# Minibinder variants against 2-C-methyl-D-erythritol 4-phosphate cytidylyltransferase

The target was 2-C-methyl-D-erythritol 4-phosphate cytidylyltransferase from Rhodobacterales, an enzyme of isoprenoid precursor synthesis.

Target sequence: MKIAALIVAAGRGLRAGGAQPKQWQPLAGKSSTFFALRAFADHPDIAHLVLVLHPDDISADLTTGLPKAQIVAGGATRSASVFAGLQALDGRVDQVLIHDAARPCVSRQVIDGVIAALRETVAAAPAVAVVDALWRSAGGHVAEAVPRDGLFRAQTPQGFHLDAILAAHRAHPDGAADDVELARRAGFDVAITPGSEDNLKITLRDDFARAERILGARDGHQTG

Starting minibinder, 81 residues: GIEEIEKRIKELEEIEEVLEEAIAIVKPYVDAYEYLVEDLGLEEYKKEYEKYKKILRLLLAARDYARAKKRQAEIKKAKLQ

In silico complex, binder last:
């Protein structure tokens, strides 16, 4: 079984502040993209690494110093960007882990859980159970409580047998919110694997400080 | 049982093979129309280009679906052994 990691860094989101997209802003002396790539480059079961970039980001300034990866130009949407990366892997690997560059803190345990699940199913993704009360709002007020039993917060890497996720993308060229939804629309069940609260997606400015604390604790820990 | 799963695997392999042949027939047409429309800018060929491109996309989707269903069957077979 050959497994690839596909890191999606084609977004132009600036919600976290700054002049650059969030996956390129400084994080512990590097970038979120650097740490997301490193997590898979260092993983013994990952045979190929693909990085999908916005066309404007394909330059030596942003890619110098990154872990080695095949660079692929992204499309107009996240789904199109993922599909471009999947096409580059077609015929070369059996399985793919699709991961957000904005999740720099993914652990080996989360990655291993997805890989293990792919021995038993064609699709698997990590998630964290919802523990806080959920409300539907109306006009700035609580309109109703929403039952949380069986609800999960989805994370990446989202893992697939390559042929299953390729079929899903080709059948649904308009895309979906994520690759799990595409796979489900194509008729494939998706297993939920354990995620981690530490596997945050950098979305807001305060998320950078939290990500740095998590990364610092790992890099300062010298294990044998 | 396992015999039924193995029969299904063989059926999916045959479907994949037929779809690969169909892809091989259609792909050159897509390439030719792509050149006329995208490289040469000949808009009168755009309707045919979109038609063949859609046919190829659906053939590739069907082939990849057959591959995925075959792998699901292989996983089930391995669990029974």
């Amino acid at each position: 079984m050959k497994i690839a990691a596909l890191i999606v860094a084609a977004g132009r989101g600036l919600r976290a502040g700054g002049a650059q997209p969030k996956q390129w802003q400084p994080l512990a002396g590097k970038s979120s993209t650097f740490f997301a790539l490193r997590a898979f480059a260092d993983h013994p079961d990952i045979a190929h690494l693909v990085l999908v970039l916005h066309p404007d980001d394909i330059s030596a300034d942003l890619t110098t110093g990154l872990p080695k990866a095949q660079i692929v130009a992204g499309g107009a949407t996240r789904s199109a960007s993922v599909f471009a990366g999947l096409q580059a892997l077609d015929g070369r690997v059996d399985q793919v882990l699709i991961h957000d560059a904005a999740r720099p803190c993914v652990s080996r345990q989360v990655i291993d859980g997805v890989i293990a699940a792919l021995r038993e199913t064609v699709a698997a993704a990590p998630a964290v159970a919802v523990v806080d009360a959920l409300w539907r709002s109306a006009g700035g007020h609580v309109a109703e409580a929403v039952p949380r039993d069986g609800l999960f917060r989805a994370q990446t890497p989202q893992g697939f047998h390559l042929d299953a996720i390729l079929a899903a993308h080709r059948a649904h060229p308009d895309g979906a919110a994520d690759d799990v939804e595409l796979a489900r629309r194509a008729g494939f069940d998706v297993a939920i694997t354990p995620g981690s609260e530490d596997n945050l997606k950098i979305t807001l400015r305060d998320d950078f400080a939290r990500a740095e604390r998590i990364l610092g604790a790992r890099d300062g820990h010298q294990t044998g | 049982g396992i015999e039924e799963i193995e029969k299904r695997i063989k059926e999916l392999e045959e479907i994949e093979e037929v779809l690969e042949e169909a892809i091989a027939i259609v792909k050159p047409y897509v390439d030719a129309y792509e050149y006329l429309v995208e490289d040469l800018g000949l808009e009168e060929y755009k309707k045919e280009y979109e038609k063949y491109k859609k046919i190829l996309r659906l053939l590739l989707a069907a082939r990849d679906y057959a591959r995925a269903k075959k792998r699901q069957a292989e996983i089930k077979k391995a669990k029974l052994q």

The site on the target combined a helical stretch bearing D163, L166, A167 and R170 with nearby residues, including M1, E120, V122, H161 and F188.

All structures were modelled, and each swap's effect was inferred from the predicted interface rather than measured. Every mutant was built on the template, meaning the best design so far, and compared with it. Swaps always refer to binder residues.

## 1. Y65M

Y65, in binder helix 2, had no assignable contacts because the starting design could not be placed reliably. The mutant ranked far better and became the template. M65 rested against target A167 and F188, suggesting that a flexible nonpolar chain suited this patch better than a bulky phenol ring.

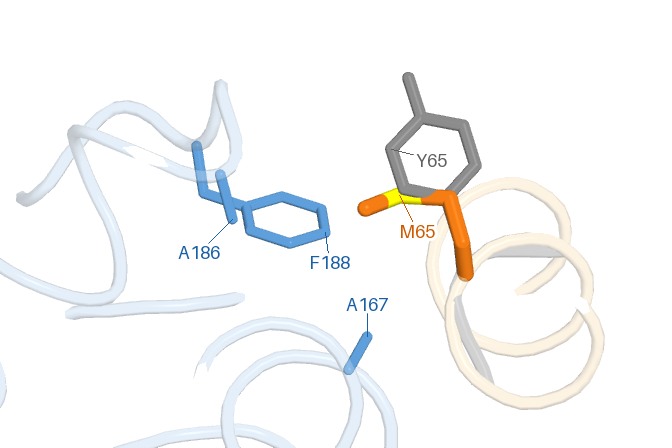
Y65M beside target A167, A186 and F188, with the old side chain gray, the new one orange and target residues blue. Each close-up shows one of several predicted models, with close polar atoms joined by dashes; the text follows the consensus of the predictions, so the two can differ.

## 2. R67M

R67, in helix 2, lay against target D163. Methionine came out far behind in the prediction. No dependable binding mode remained, perhaps because a positive charge was needed near the aspartate.

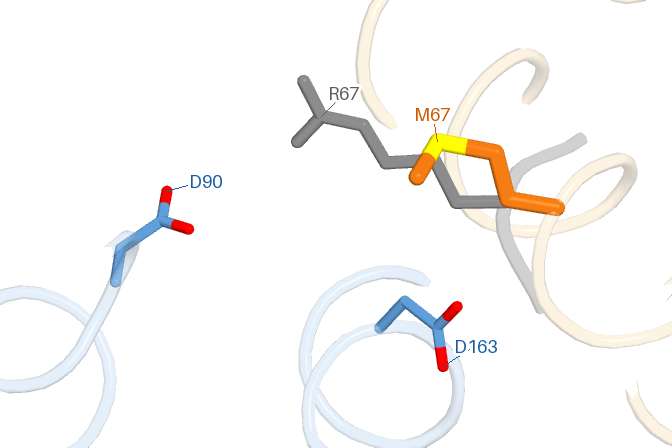
R67M with target D90 and D163.

## 3. K54E + D64N

In helix 2, K54 had no lasting target contact, while D64 touched target A167 and formed a salt bridge with R170 but sat near the negative D163. The pair ranked better and was carried forward.

E54 also lacked a steady partner. N64 hydrogen-bonded to target D163 and R170 and packed against D163, L166 and A167. Binder M65 now reached target A186, and binder R63 no longer sat near the like-charged target R170. A neutral amide probably relieved repulsion while engaging both charged neighbours, although neither swap was tested alone.

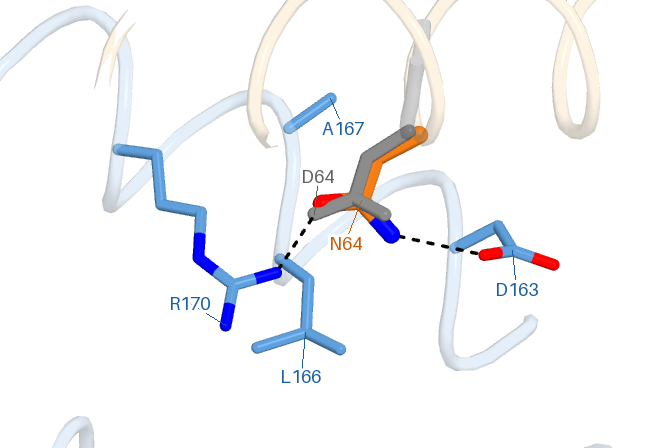
D64N with target D163, L166, A167 and R170.

## 4. E20S + E21G

Neither of these helix 1 glutamates consistently touched the target. The ranking hardly moved, and the template was kept. The new residues made no steady contacts either, which likely explained the indifference.

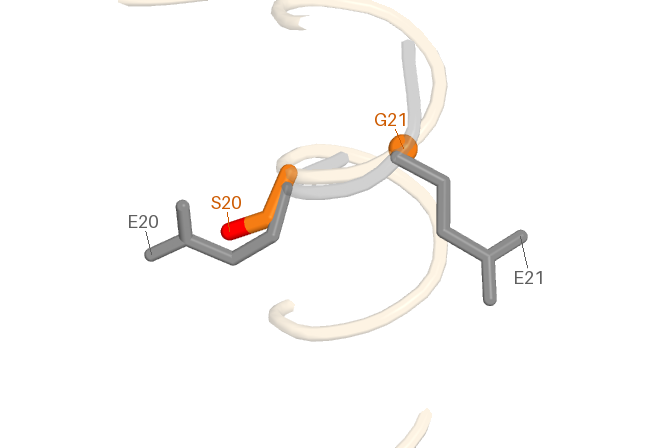
E20S + E21G, with no target residue near enough to draw.

## 5. L60F + N64V

In helix 2, L60 leaned on target R170, and N64 hydrogen-bonded to target D163 and R170. This mutant ranked far worse. It could not be docked with confidence. Valine's inability to make those bonds or phenylalanine's bulk could have been responsible.

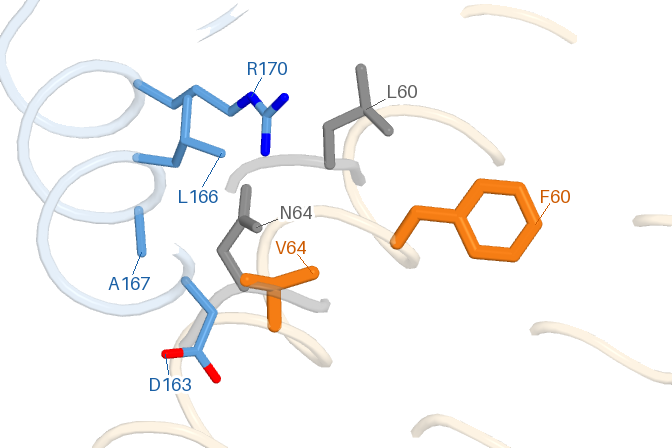
L60F + N64V with target D163, L166, A167 and R170.

## 6. E21G

E21, which had no regular partner on the target, was swapped alone. The mutant came out about level and was not adopted. G21 also stayed out of the interface, and glycine's tendency to loosen helices carried no evident cost here.

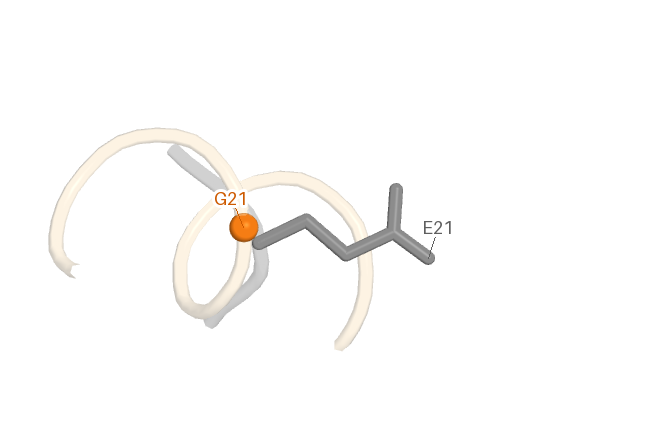
E21G, with no target residue within drawing range.

## 7. M65I

M65 covered target A167, A186 and F188. With isoleucine, the design ranked worse. I65 only grazed target A167, and binder R71 lost its contact with target M1. The shorter, branched chain apparently lacked methionine's reach, while the earlier tyrosine suggested that size alone was not enough.

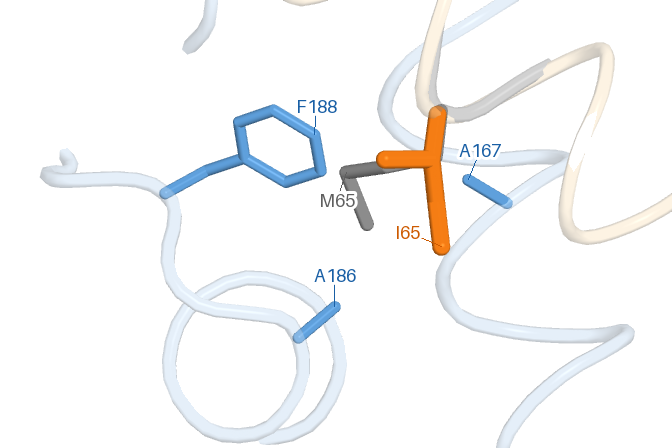
M65I with target A167, A186 and F188.

## 8. R57W

R57, in helix 2, hydrogen-bonded to the backbone of target R170 and lay along R170 and P173. The prediction put tryptophan far behind. The binder had no reliable placement, possibly because the rigid ring could not reproduce arginine's bond to the backbone.

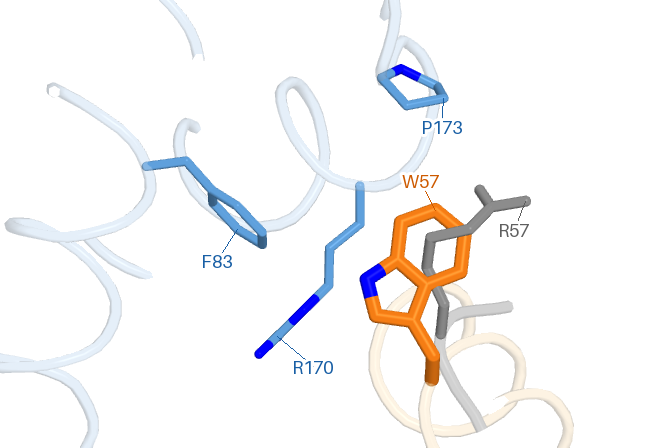
R57W with target F83, R170 and P173.

## 9. N64M

N64 bridged target D163 and R170 through hydrogen bonds and also touched L166 and A167. Methionine ranked far worse. It contacted all four residues but bonded to none.

Binder R57 lost its backbone bond to target R170, and binder L60 and R67 came away from target R170 and D163, respectively. New contacts did not compensate: binder K69 bonded to the backbone of target A186 and touched F188, and binder R71 formed a salt bridge with target D163. Position 64 seemed to need polar bonding as well as packing.

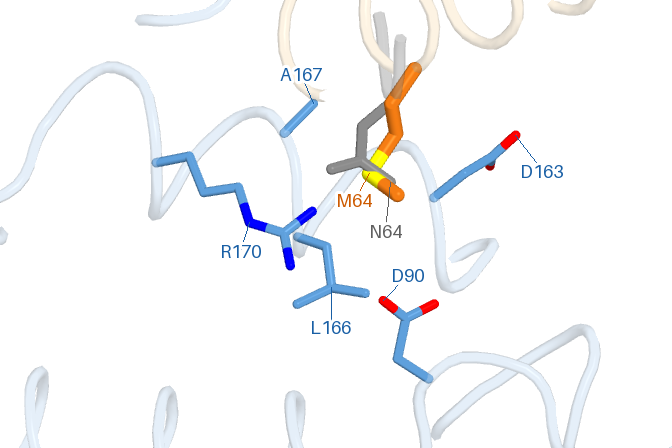
N64M with target D90, D163, L166, A167 and R170.

## 10. R71Q

R71, in helix 2, rested on target M1 and H161. The swap left the design far behind the template. Q71 hydrogen-bonded to target H161 and D163 but no longer reached M1, and binder R63 sat near the like-charged target R170. Lost packing and added repulsion may have outweighed the new bonds.

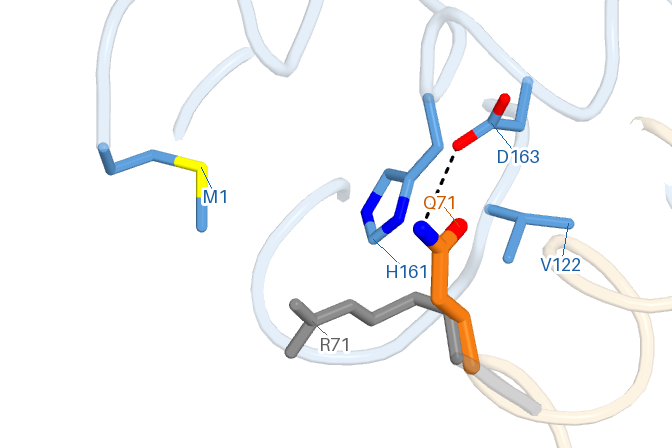
R71Q with target M1, V122, H161 and D163.

## 11. N64M + K69F

N64 linked target D163 and R170, whereas K69, also in helix 2, only brushed target G187 and F188. Together the swaps ranked far worse. No convincing complex emerged. N64M had been costly alone, so the part played by K69F remained unclear.

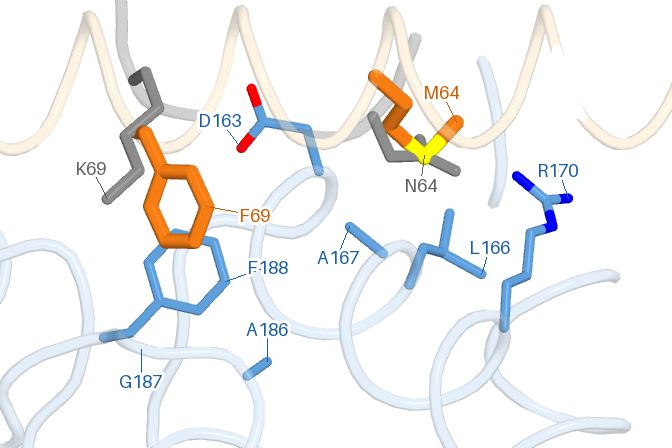
N64M + K69F with target D163, L166, A167, R170, A186, G187 and F188.

## 12. R8K + Q72E

R8, in helix 1, had no stable target contact, while Q72, in helix 2, lay against target V122 and F188. The result was roughly a tie, and the template stood. K8 stayed clear, E72 kept both contacts, and binder K69 settled onto target F188. Glutamate's similar shape probably preserved the packing despite its charge.

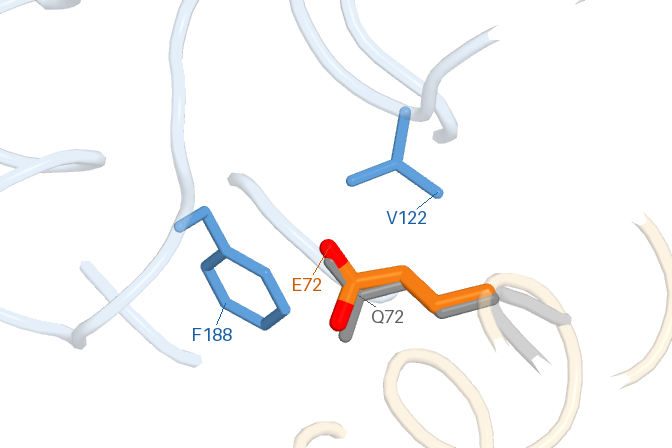
Q72E with target V122 and F188.

## 13. A68N + Q72T

A68, in helix 2, nestled among target D163, A164 and F188, and Q72 touched target V122 and F188. This combination came out far behind in the prediction. Its position on the target was uncertain. Asparagine may have crowded the alanine's space, or threonine may have been too short, but the two effects were not separated.

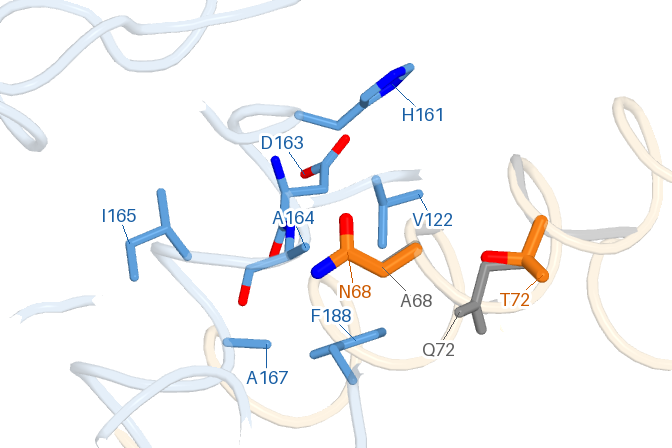
A68N + Q72T laid onto the template's pose, with target V122, H161, D163, A164, I165, A167 and F188.

## 14. N64L + R67F

N64 and R67 both contacted target D163, with N64 also bonding to target R170. The double swap ranked far worse. No trustworthy arrangement was found. Two nonpolar side chains plausibly left the target aspartate without suitable partners, in line with the single methionine swaps at these positions.

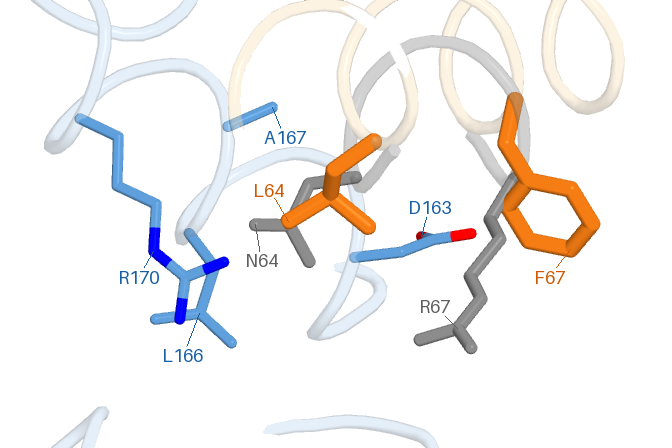
N64L + R67F with target D163, L166, A167 and R170.

## 15. I75H

I75, late in helix 2, sat against target E120 and T121. Histidine fell far behind in the prediction. H75 touched and hydrogen-bonded to target E120 but lost T121. Binder K79 lost its packing and backbone bond with target E120, and binder R71 traded target M1 for a salt bridge with target D94. The polar ring seemed to unsettle this end of the interface.

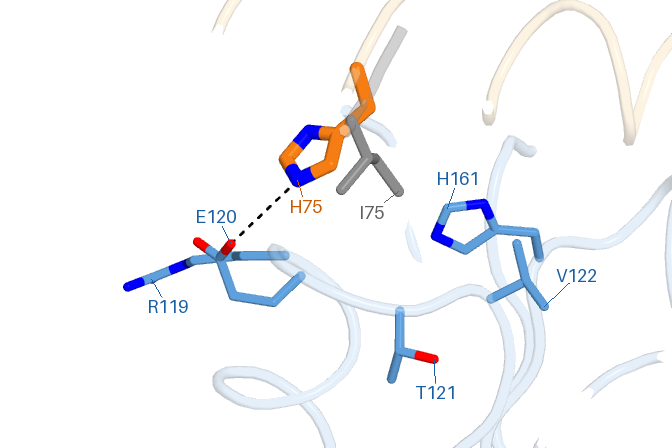
I75H with target R119, E120, T121, V122 and H161.

## The best design and what the predictions favored

The best design carried K54E + D64N + Y65M. It ranked far better than the start and had a confidently predicted interface.

Final sequence: GIEEIEKRIKELEEIEEVLEEAIAIVKPYVDAYEYLVEDLGLEEYKKEYEKYKEILRLLLAARNMARAKKRQAEIKKAKLQ

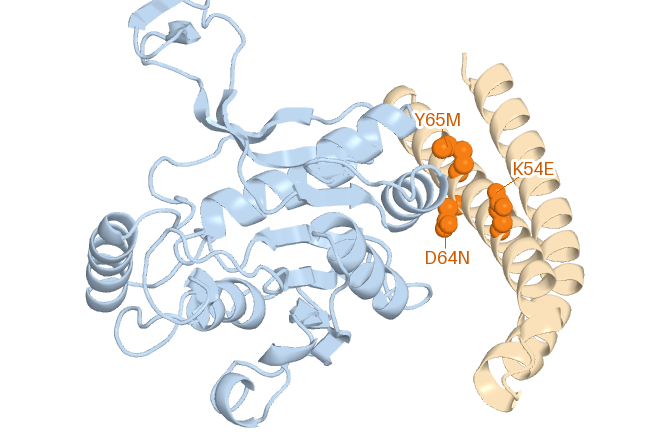
The whole final complex, with the target pale blue, the binder pale orange and side chains that differ from the start as orange spheres.

The predictions favored an interface carried by one face of binder helix 2. At its centre, they preferred a neutral amide at 64 between target D163 and R170, and a long, flexible nonpolar chain at 65 over target A167, A186 and F188. Arginine outranked the alternatives tried at 57, 67 and 71, as isoleucine did at 75. Binder L60 and A61 against target R170, and binder K79 paired with target E120, were supported by modelled contacts but no single swaps. Paired swaps tentatively pointed to a small residue at 68 and glutamine or glutamate at 72.

The predictions argued against nonpolar residues at binder positions 64 and 67, probably aspartate at 64, and tyrosine or isoleucine at 65. They also disfavored giving up packing for new hydrogen bonds at 71 and 75.